Target, flavodoxin: MSTVLLVHHSPSDATAALAEAARAGLTMPELEGVELVEKAALEATVEDVLAADAFVLGTTANFGYISGALKHFFDTTYSATREQTAGRPFSYWIHGGYDTTGAERAMESITTGYGWEKVCAPVVFTGEVTEEHTAAVTEMAATVAATTMA

Starting minibinder: MSEKDKRRLAFGMKLADKFSKSPEFREFIRREALKILEKVGDGPDGDFEFIAAVFRAILRYLHENV

Modelled complex:
Amino acid sequence: MSTVLLVHHSPSDATAALAEAARAGLTMPELEGVELVEKAALEATVEDVLAADAFVLGTTANFGYISGALKHFFDTTYSATREQTAGRPFSYWIHGGYDTTGAERAMESITTGYGWEKVCAPVVFTGEVTEEHTAAVTEMAATVAATTMA
Amino acid sequence: MSEKDKRRLAFGMKLADKFSKSPEFREFIRREALKILEKVGDGPDGDFEFIAAVFRAILRYLHENV
């Protein structure tokens, strides 16, 4: 039995579709023995992070950075979890209106501090959420979960 | 085969073993993984491409043969 923690900030219908795509990927019947724990970024806890074998993170790109909600998740979980969770697999998605560069840098820098291992390409894009984007998020999330089975 | 290629292949086969123990399945995935190794680069992006492609091959086989 492995646990994948899905933490996201999805304030709109469009971003909710990305979260649903991640959820669908993490609950595929082919992923035997994988449990999903899904939390909004403002609600995820130290205990959630310590218990998870892998992470999938989702954020908007706001004001040249990740969402404040996801920053709060990092600020409140980093010190208490980084030593025990180093090496755990993860990936992420970022959706922005125009520019995701600052959010990408923040995500990479912060997760390097945790020592988590990015195991598949993150899904990063701007503009309208399309079926290609949701399919990519589903595949990314399922891939992260599959690595916990190996 | 390079040391990186050997580690990628070993990981891919361990991953495949979690989905089926069938010798036919394992041989199929091994052949696909070797093809994927020829296409991916040596850097971290190649690791990402390899893992995702192997998982996709696993799902494709299972949907067509199980």

All structures and binding outcomes here are computer predictions, not measurements.

## Candidate 1

Q: Arg56, in the binder's third helix, forms a salt bridge with target Glu139. Is binding predicted to be lost with R56S?

A: Yes, predicted binding declines sharply, and no reliable pose emerges. Serine is short and neutral, so it probably cannot replace the charge pair.

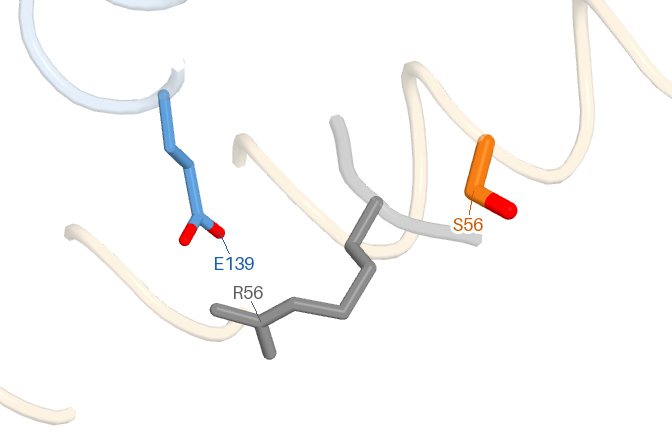
R56S near target Glu139, with the old side chain gray, the new one orange and target residues blue. Dashes in these pictures mark polar contacts in a single prediction; only those that persist from model to model count as bonds in the text.

## Candidate 2

Q: Binder Phe48, also in helix 3, rests on the target loop from Lys118 to Ala121. Would you expect F48Y to destabilise the complex?

A: No, predicted stability stays about the same. Tyrosine covers the same residues, and its hydroxyl appears to add little. The starting design remains the reference, the best so far.

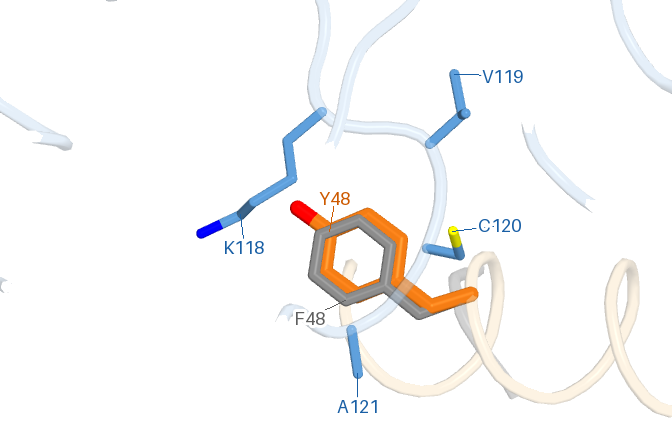
F48Y beside target Lys118 to Ala121.

## Candidate 3

Q: Is F48V, which replaces that same loop-covering ring, expected to increase affinity?

A: No; a large decrease is expected, and the binder's placement becomes uncertain. Valine probably covers too little of a loop on which this reference depends.

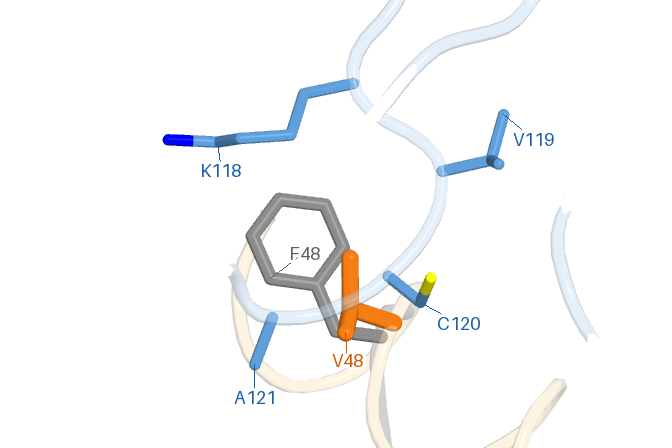
F48V overlaid on the reference pose, with target Lys118 to Ala121.

## Candidate 4

Q: Binder His63, late in helix 3, hydrogen-bonds to target Glu30. Does predicted binding suffer with H63P?

A: Yes, it falls steeply, with no dependable pose. Proline cannot donate that hydrogen bond and may also distort the end of the helix.

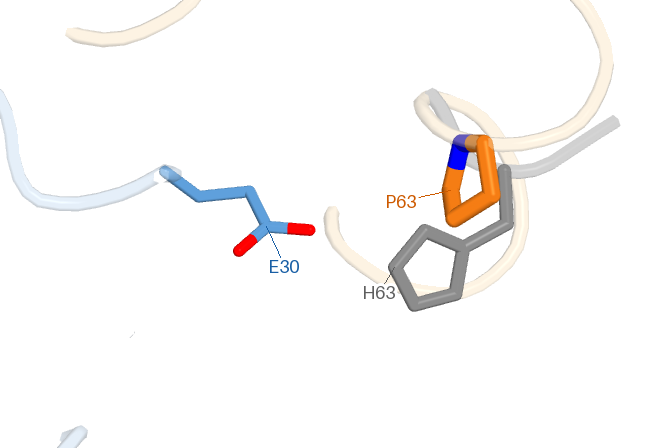
H63P near target Glu30.

## Candidate 5

Q: Binder Lys14, in helix 1, makes no lasting target contact. Would you expect K14M to destabilise the complex?

A: Yes, strong destabilisation is predicted, without a clear binding mode. The contacts do not explain why.

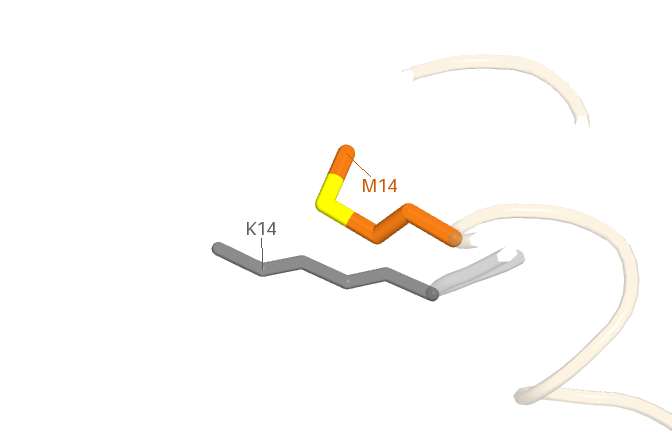
K14M, with no target residue close enough to draw.

## Candidate 6

Q: Val66, in the binder's terminal loop, has no steady target partner. Is V66R expected to increase affinity?

A: Yes, an increase is expected. Arg66 finds no steady partner either, while binder Phe19 gains contact with target Ala146 and binder His63 loses its bond to target Glu30. The benefit may be indirect, perhaps through attraction to the target's acidic residues. V66R joins the reference.

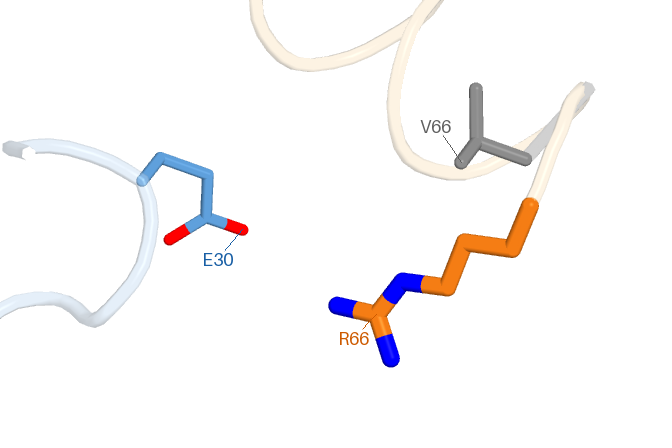
V66R with target Glu30.

## Candidate 7

Q: Binder Phe48 still spans target Lys118 to Ala121. Is binding predicted to be lost with F48A?

A: Yes, predicted binding declines greatly. Alanine reaches only target Val119. Binder Phe11 and Leu15 pick up target Ala150, but binder Lys18 loses its hydrogen bond to target Met149, and binder Phe19 leaves target Ala146. This reference apparently has too little else to secure it without the ring.

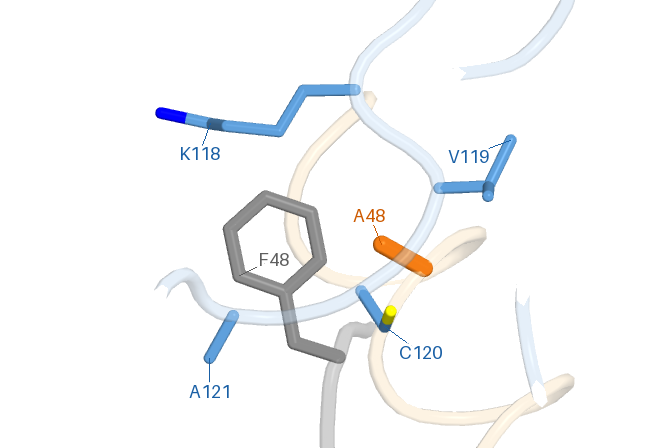
F48A beside target Lys118 to Ala121.

## Candidate 8

Q: Binder Phe48 covers that loop, and binder Arg56 pairs with target Glu139. Would you expect F48W/R56H to destabilise the complex?

A: Yes, the modelled complex is much less stable. Tryptophan keeps the loop contacts and hydrogen-bonds to the backbone of target Lys118, while histidine replaces the salt bridge with a hydrogen bond. Binder helix 1 gains contacts with target Ala150, but its Lys18 and Phe19 suffer the same losses as in candidate 7. The missing charge pair is a plausible cause, though neither mutation is tested alone.

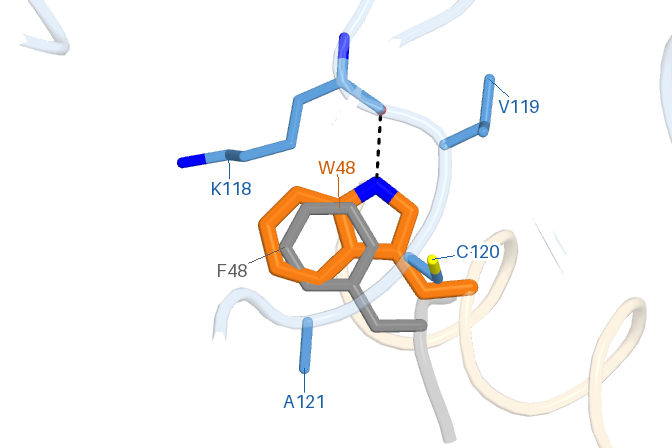
F48W beside target Lys118 to Ala121.

## Candidate 9

Q: Binder Ala52, in helix 3, only grazes target Glu139. Is A52N expected to increase affinity?

A: No; a decrease is expected. Asparagine brushes target Cys120, Ala121, Glu139 and Thr143 without hydrogen-bonding to them. Its amide may give up water and get little in return.

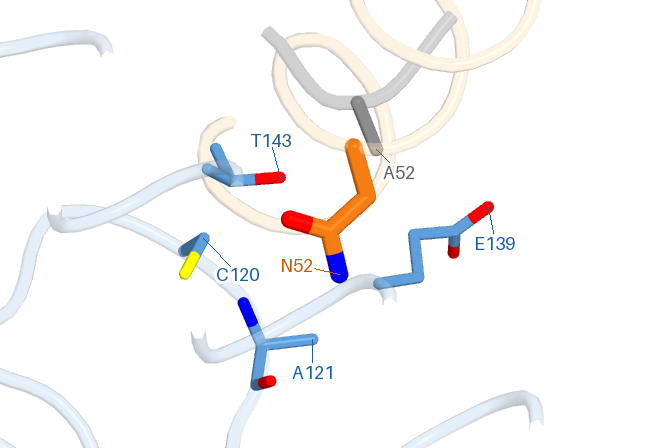
A52N among target Cys120, Ala121, Glu139 and Thr143.

## Candidate 10

Q: Binder Leu62, in helix 3, lightly touches target Glu30. Does predicted binding decline with L62F?

A: Yes, by a wide margin. Phenylalanine holds no steady target contact. Its bulk may fit poorly here, but so small a contact change hardly explains the drop.

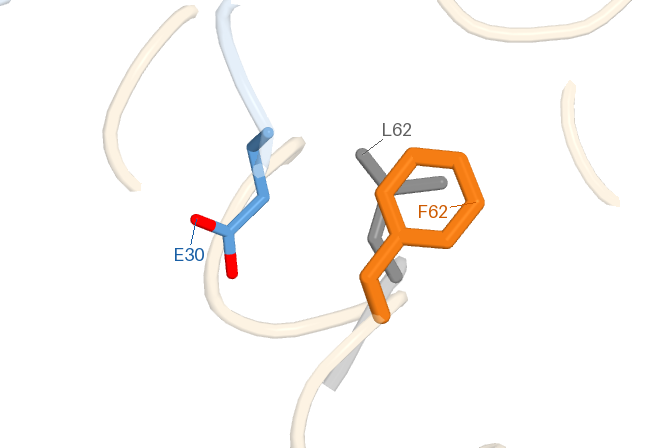
L62F near target Glu30.

## Candidate 11

Q: Binder Leu15, in helix 1, sits against target Ala146. Would you expect L15V to destabilise the complex?

A: Yes, marked destabilisation is predicted, and the pose is unresolved. Valine is shorter and less suited to helices, so it may weaken both the contact and the helix behind it.

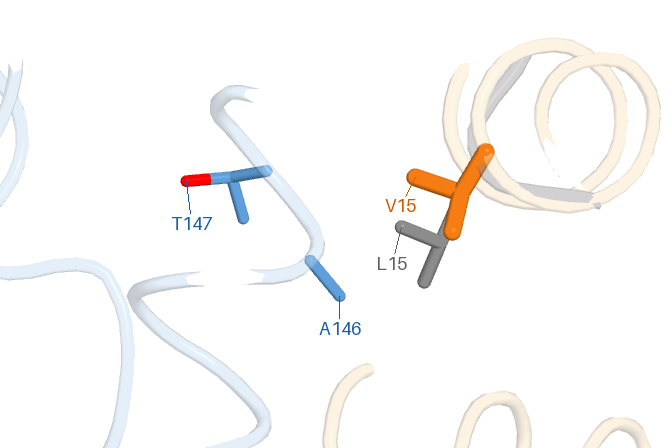
L15V overlaid on the reference pose, with target Ala146 and Thr147.

## Candidate 12

Q: Binder Ala52 scarcely reaches target Glu139. Is A52Q expected to increase affinity?

A: Yes, higher affinity is expected. Glutamine lies against target Cys120 and hydrogen-bonds to both the target's Ala121 backbone and its Glu139. One methylene longer than asparagine, it seems to have the reach to bridge the target's loop and helix. The reference now carries A52Q/V66R.

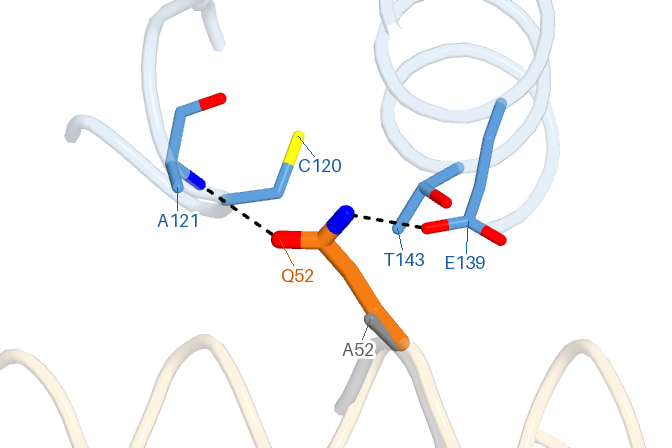
A52Q among target Cys120, Ala121, Glu139 and Thr143.

## Candidate 13

Q: Binder Phe55, in helix 3, lies on the target helix at Ala142, Thr143 and Ala146; binder Arg66 has no steady partner. Is binding predicted to be lost with F55Y/R66K?

A: Yes, predicted binding drops heavily, leaving no trustworthy pose. A hydroxyl may be unwelcome on this largely nonpolar patch, although R66K could contribute.

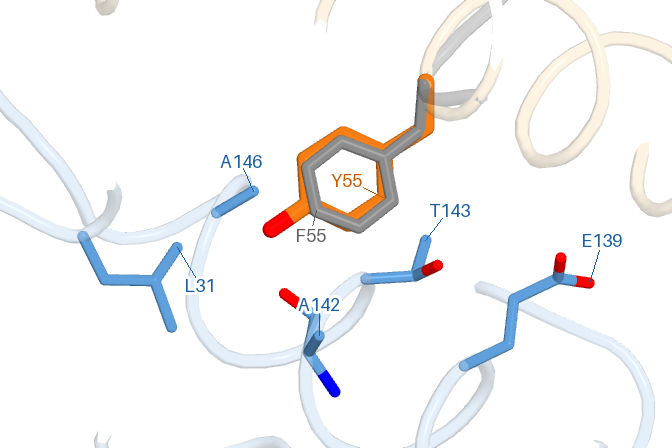
F55Y overlaid on the reference pose, with target Leu31, Glu139, Ala142, Thr143 and Ala146.

## Candidate 14

Q: Binder Lys18, in helix 1, touches target Thr147 and Met149, bonding to the latter's backbone, while binder Phe55 covers the target helix. Would you expect K18A/F55N to destabilise the complex?

A: Yes, severe destabilisation is predicted, with no settled arrangement. The pair removes a hydrogen-bond donor and a hydrophobic ring, and either loss could matter.

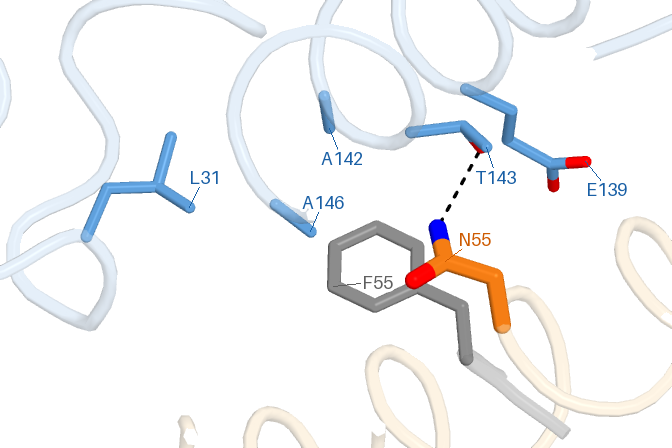
F55N with target Leu31, Glu139, Ala142, Thr143 and Ala146.

## Candidate 15

Q: Binder Phe48 meets target Lys118 to Ala121, and binder Arg56 pairs with target Glu139. Is F48D/R56Y expected to increase affinity?

A: No; a large decrease is expected, and no credible pose results. Putting a carboxylate against the loop and removing the salt bridge may both be costly, but their effects cannot be separated.

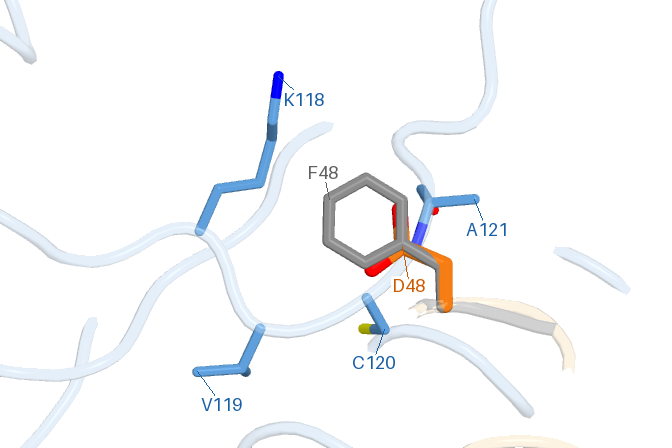
F48D overlaid on the reference pose, with target Lys118 to Ala121.

## Candidate 16

Q: Binder Phe48 covers the same loop, now with Gln52 one helical turn away. Is binding predicted to be lost with F48A in this reference?

A: No, predicted binding is roughly preserved. Alanine touches target Val119 and Cys120. Binder Phe11 and Leu15 gain target Ala150, and binder Phe55 gains target Leu31. Binder Lys18 and Gln52 lose their bonds to the target backbone, and binder Phe19 leaves target Ala146.

Only Gln52 distinguishes this design from candidate 7, so its remaining hold on target Cys120 and Glu139 probably makes the ring dispensable. The reference keeps Phe48.

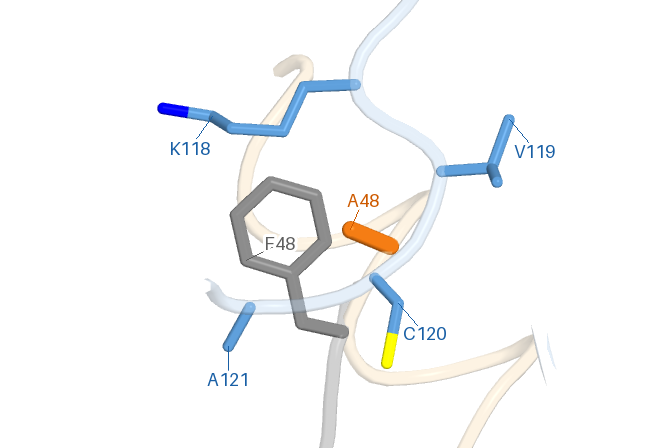
F48A beside target Lys118 to Ala121.

## Candidate 17

Q: Binder Leu59, in helix 3, nestles against target Met28 and Glu30. Would you expect L59Y to destabilise the complex?

A: Yes, the predicted complex is far less stable, and its geometry is uncertain. Tyrosine is probably too bulky for the space beside this loop.

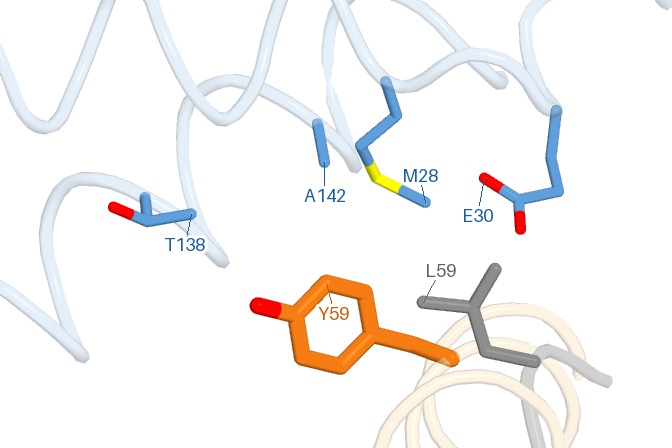
L59Y with target Met28, Glu30, Thr138 and Ala142.

## Candidate 18

Q: In the current reference, binder His63 again hydrogen-bonds to target Glu30. Is H63L expected to increase affinity?

A: No; much lower affinity is expected, with no reliable placement. Leucine offers the carboxylate no polar partner and may shield it from water.

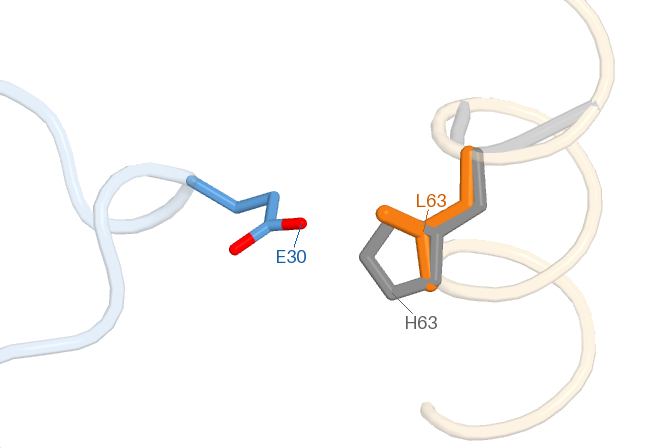
H63L overlaid on the reference pose, with target Glu30.

## Candidate 19

Q: Binder Phe11, in helix 1, just brushes target Thr147, and binder His63 bonds to target Glu30. Is binding predicted to be lost with F11R/H63R?

A: No, a gain is predicted. Arg11 makes no steady target contact, while Arg63 lies along target Glu30 and forms a salt bridge with it. That charge pair is the likelier explanation, though neither mutation is isolated. Both enter the reference.

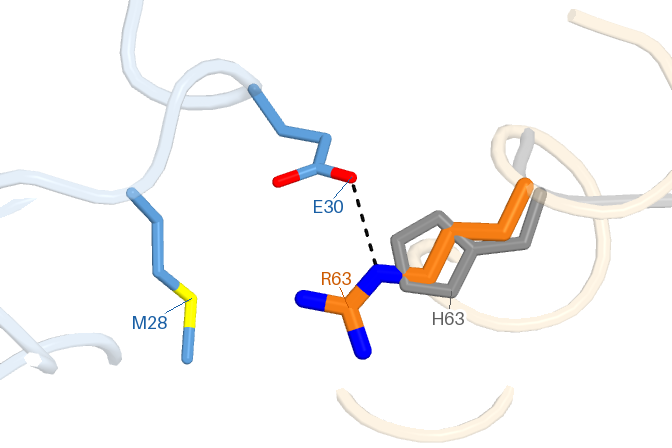
H63R near target Met28 and Glu30.

## The resulting design

Candidate 19, carrying F11R/A52Q/H63R/V66R, ranks best overall and is predicted to bind far better than the starting design.

Final sequence: MSEKDKRRLARGMKLADKFSKSPEFREFIRREALKILEKVGDGPDGDFEFIQAVFRAILRYLRENR

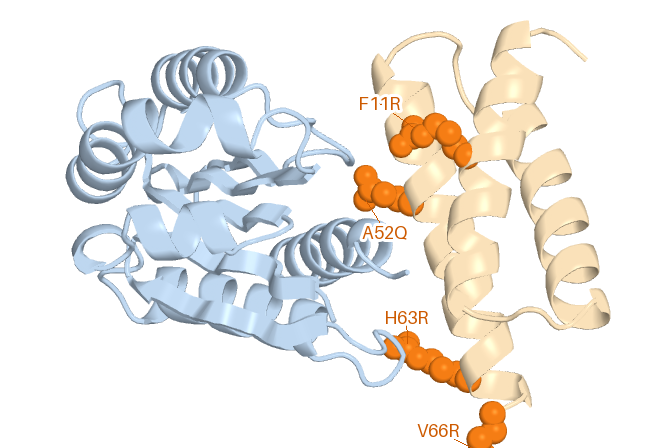
The final complex, with the target pale blue, the binder pale orange and side chains that differ from the start as orange spheres.

The predictions favour a hydrophobic centre flanked by polar partners for two target glutamates. In the centre, binder Leu15 and Phe55 cover the target helix around Ala146, binder Leu59 meets target Met28 and Glu30, and binder Phe19 reaches target Leu31, Ala146 and Met149. Around it, arginines at binder positions 56 and 63 pair with target Glu139 and Glu30, and binder Lys18 bonds to the target backbone at Thr147 and Met149. Binder position 52 favours glutamine, long enough to link target Ala121 and Glu139. Position 48 accepts phenylalanine or tyrosine, with alanine tolerated only once Gln52 is present.

The predictions disfavour shortening binder Leu15, putting aromatic rings at 59 or 62, removing the charge at 56, and placing asparagine at 52 or proline or leucine at 63. Binder Phe55 and Lys18 are best kept, although that evidence comes only from paired mutations. Positive charge also appears preferable at binder positions 14 and 66, even without a steady target contact.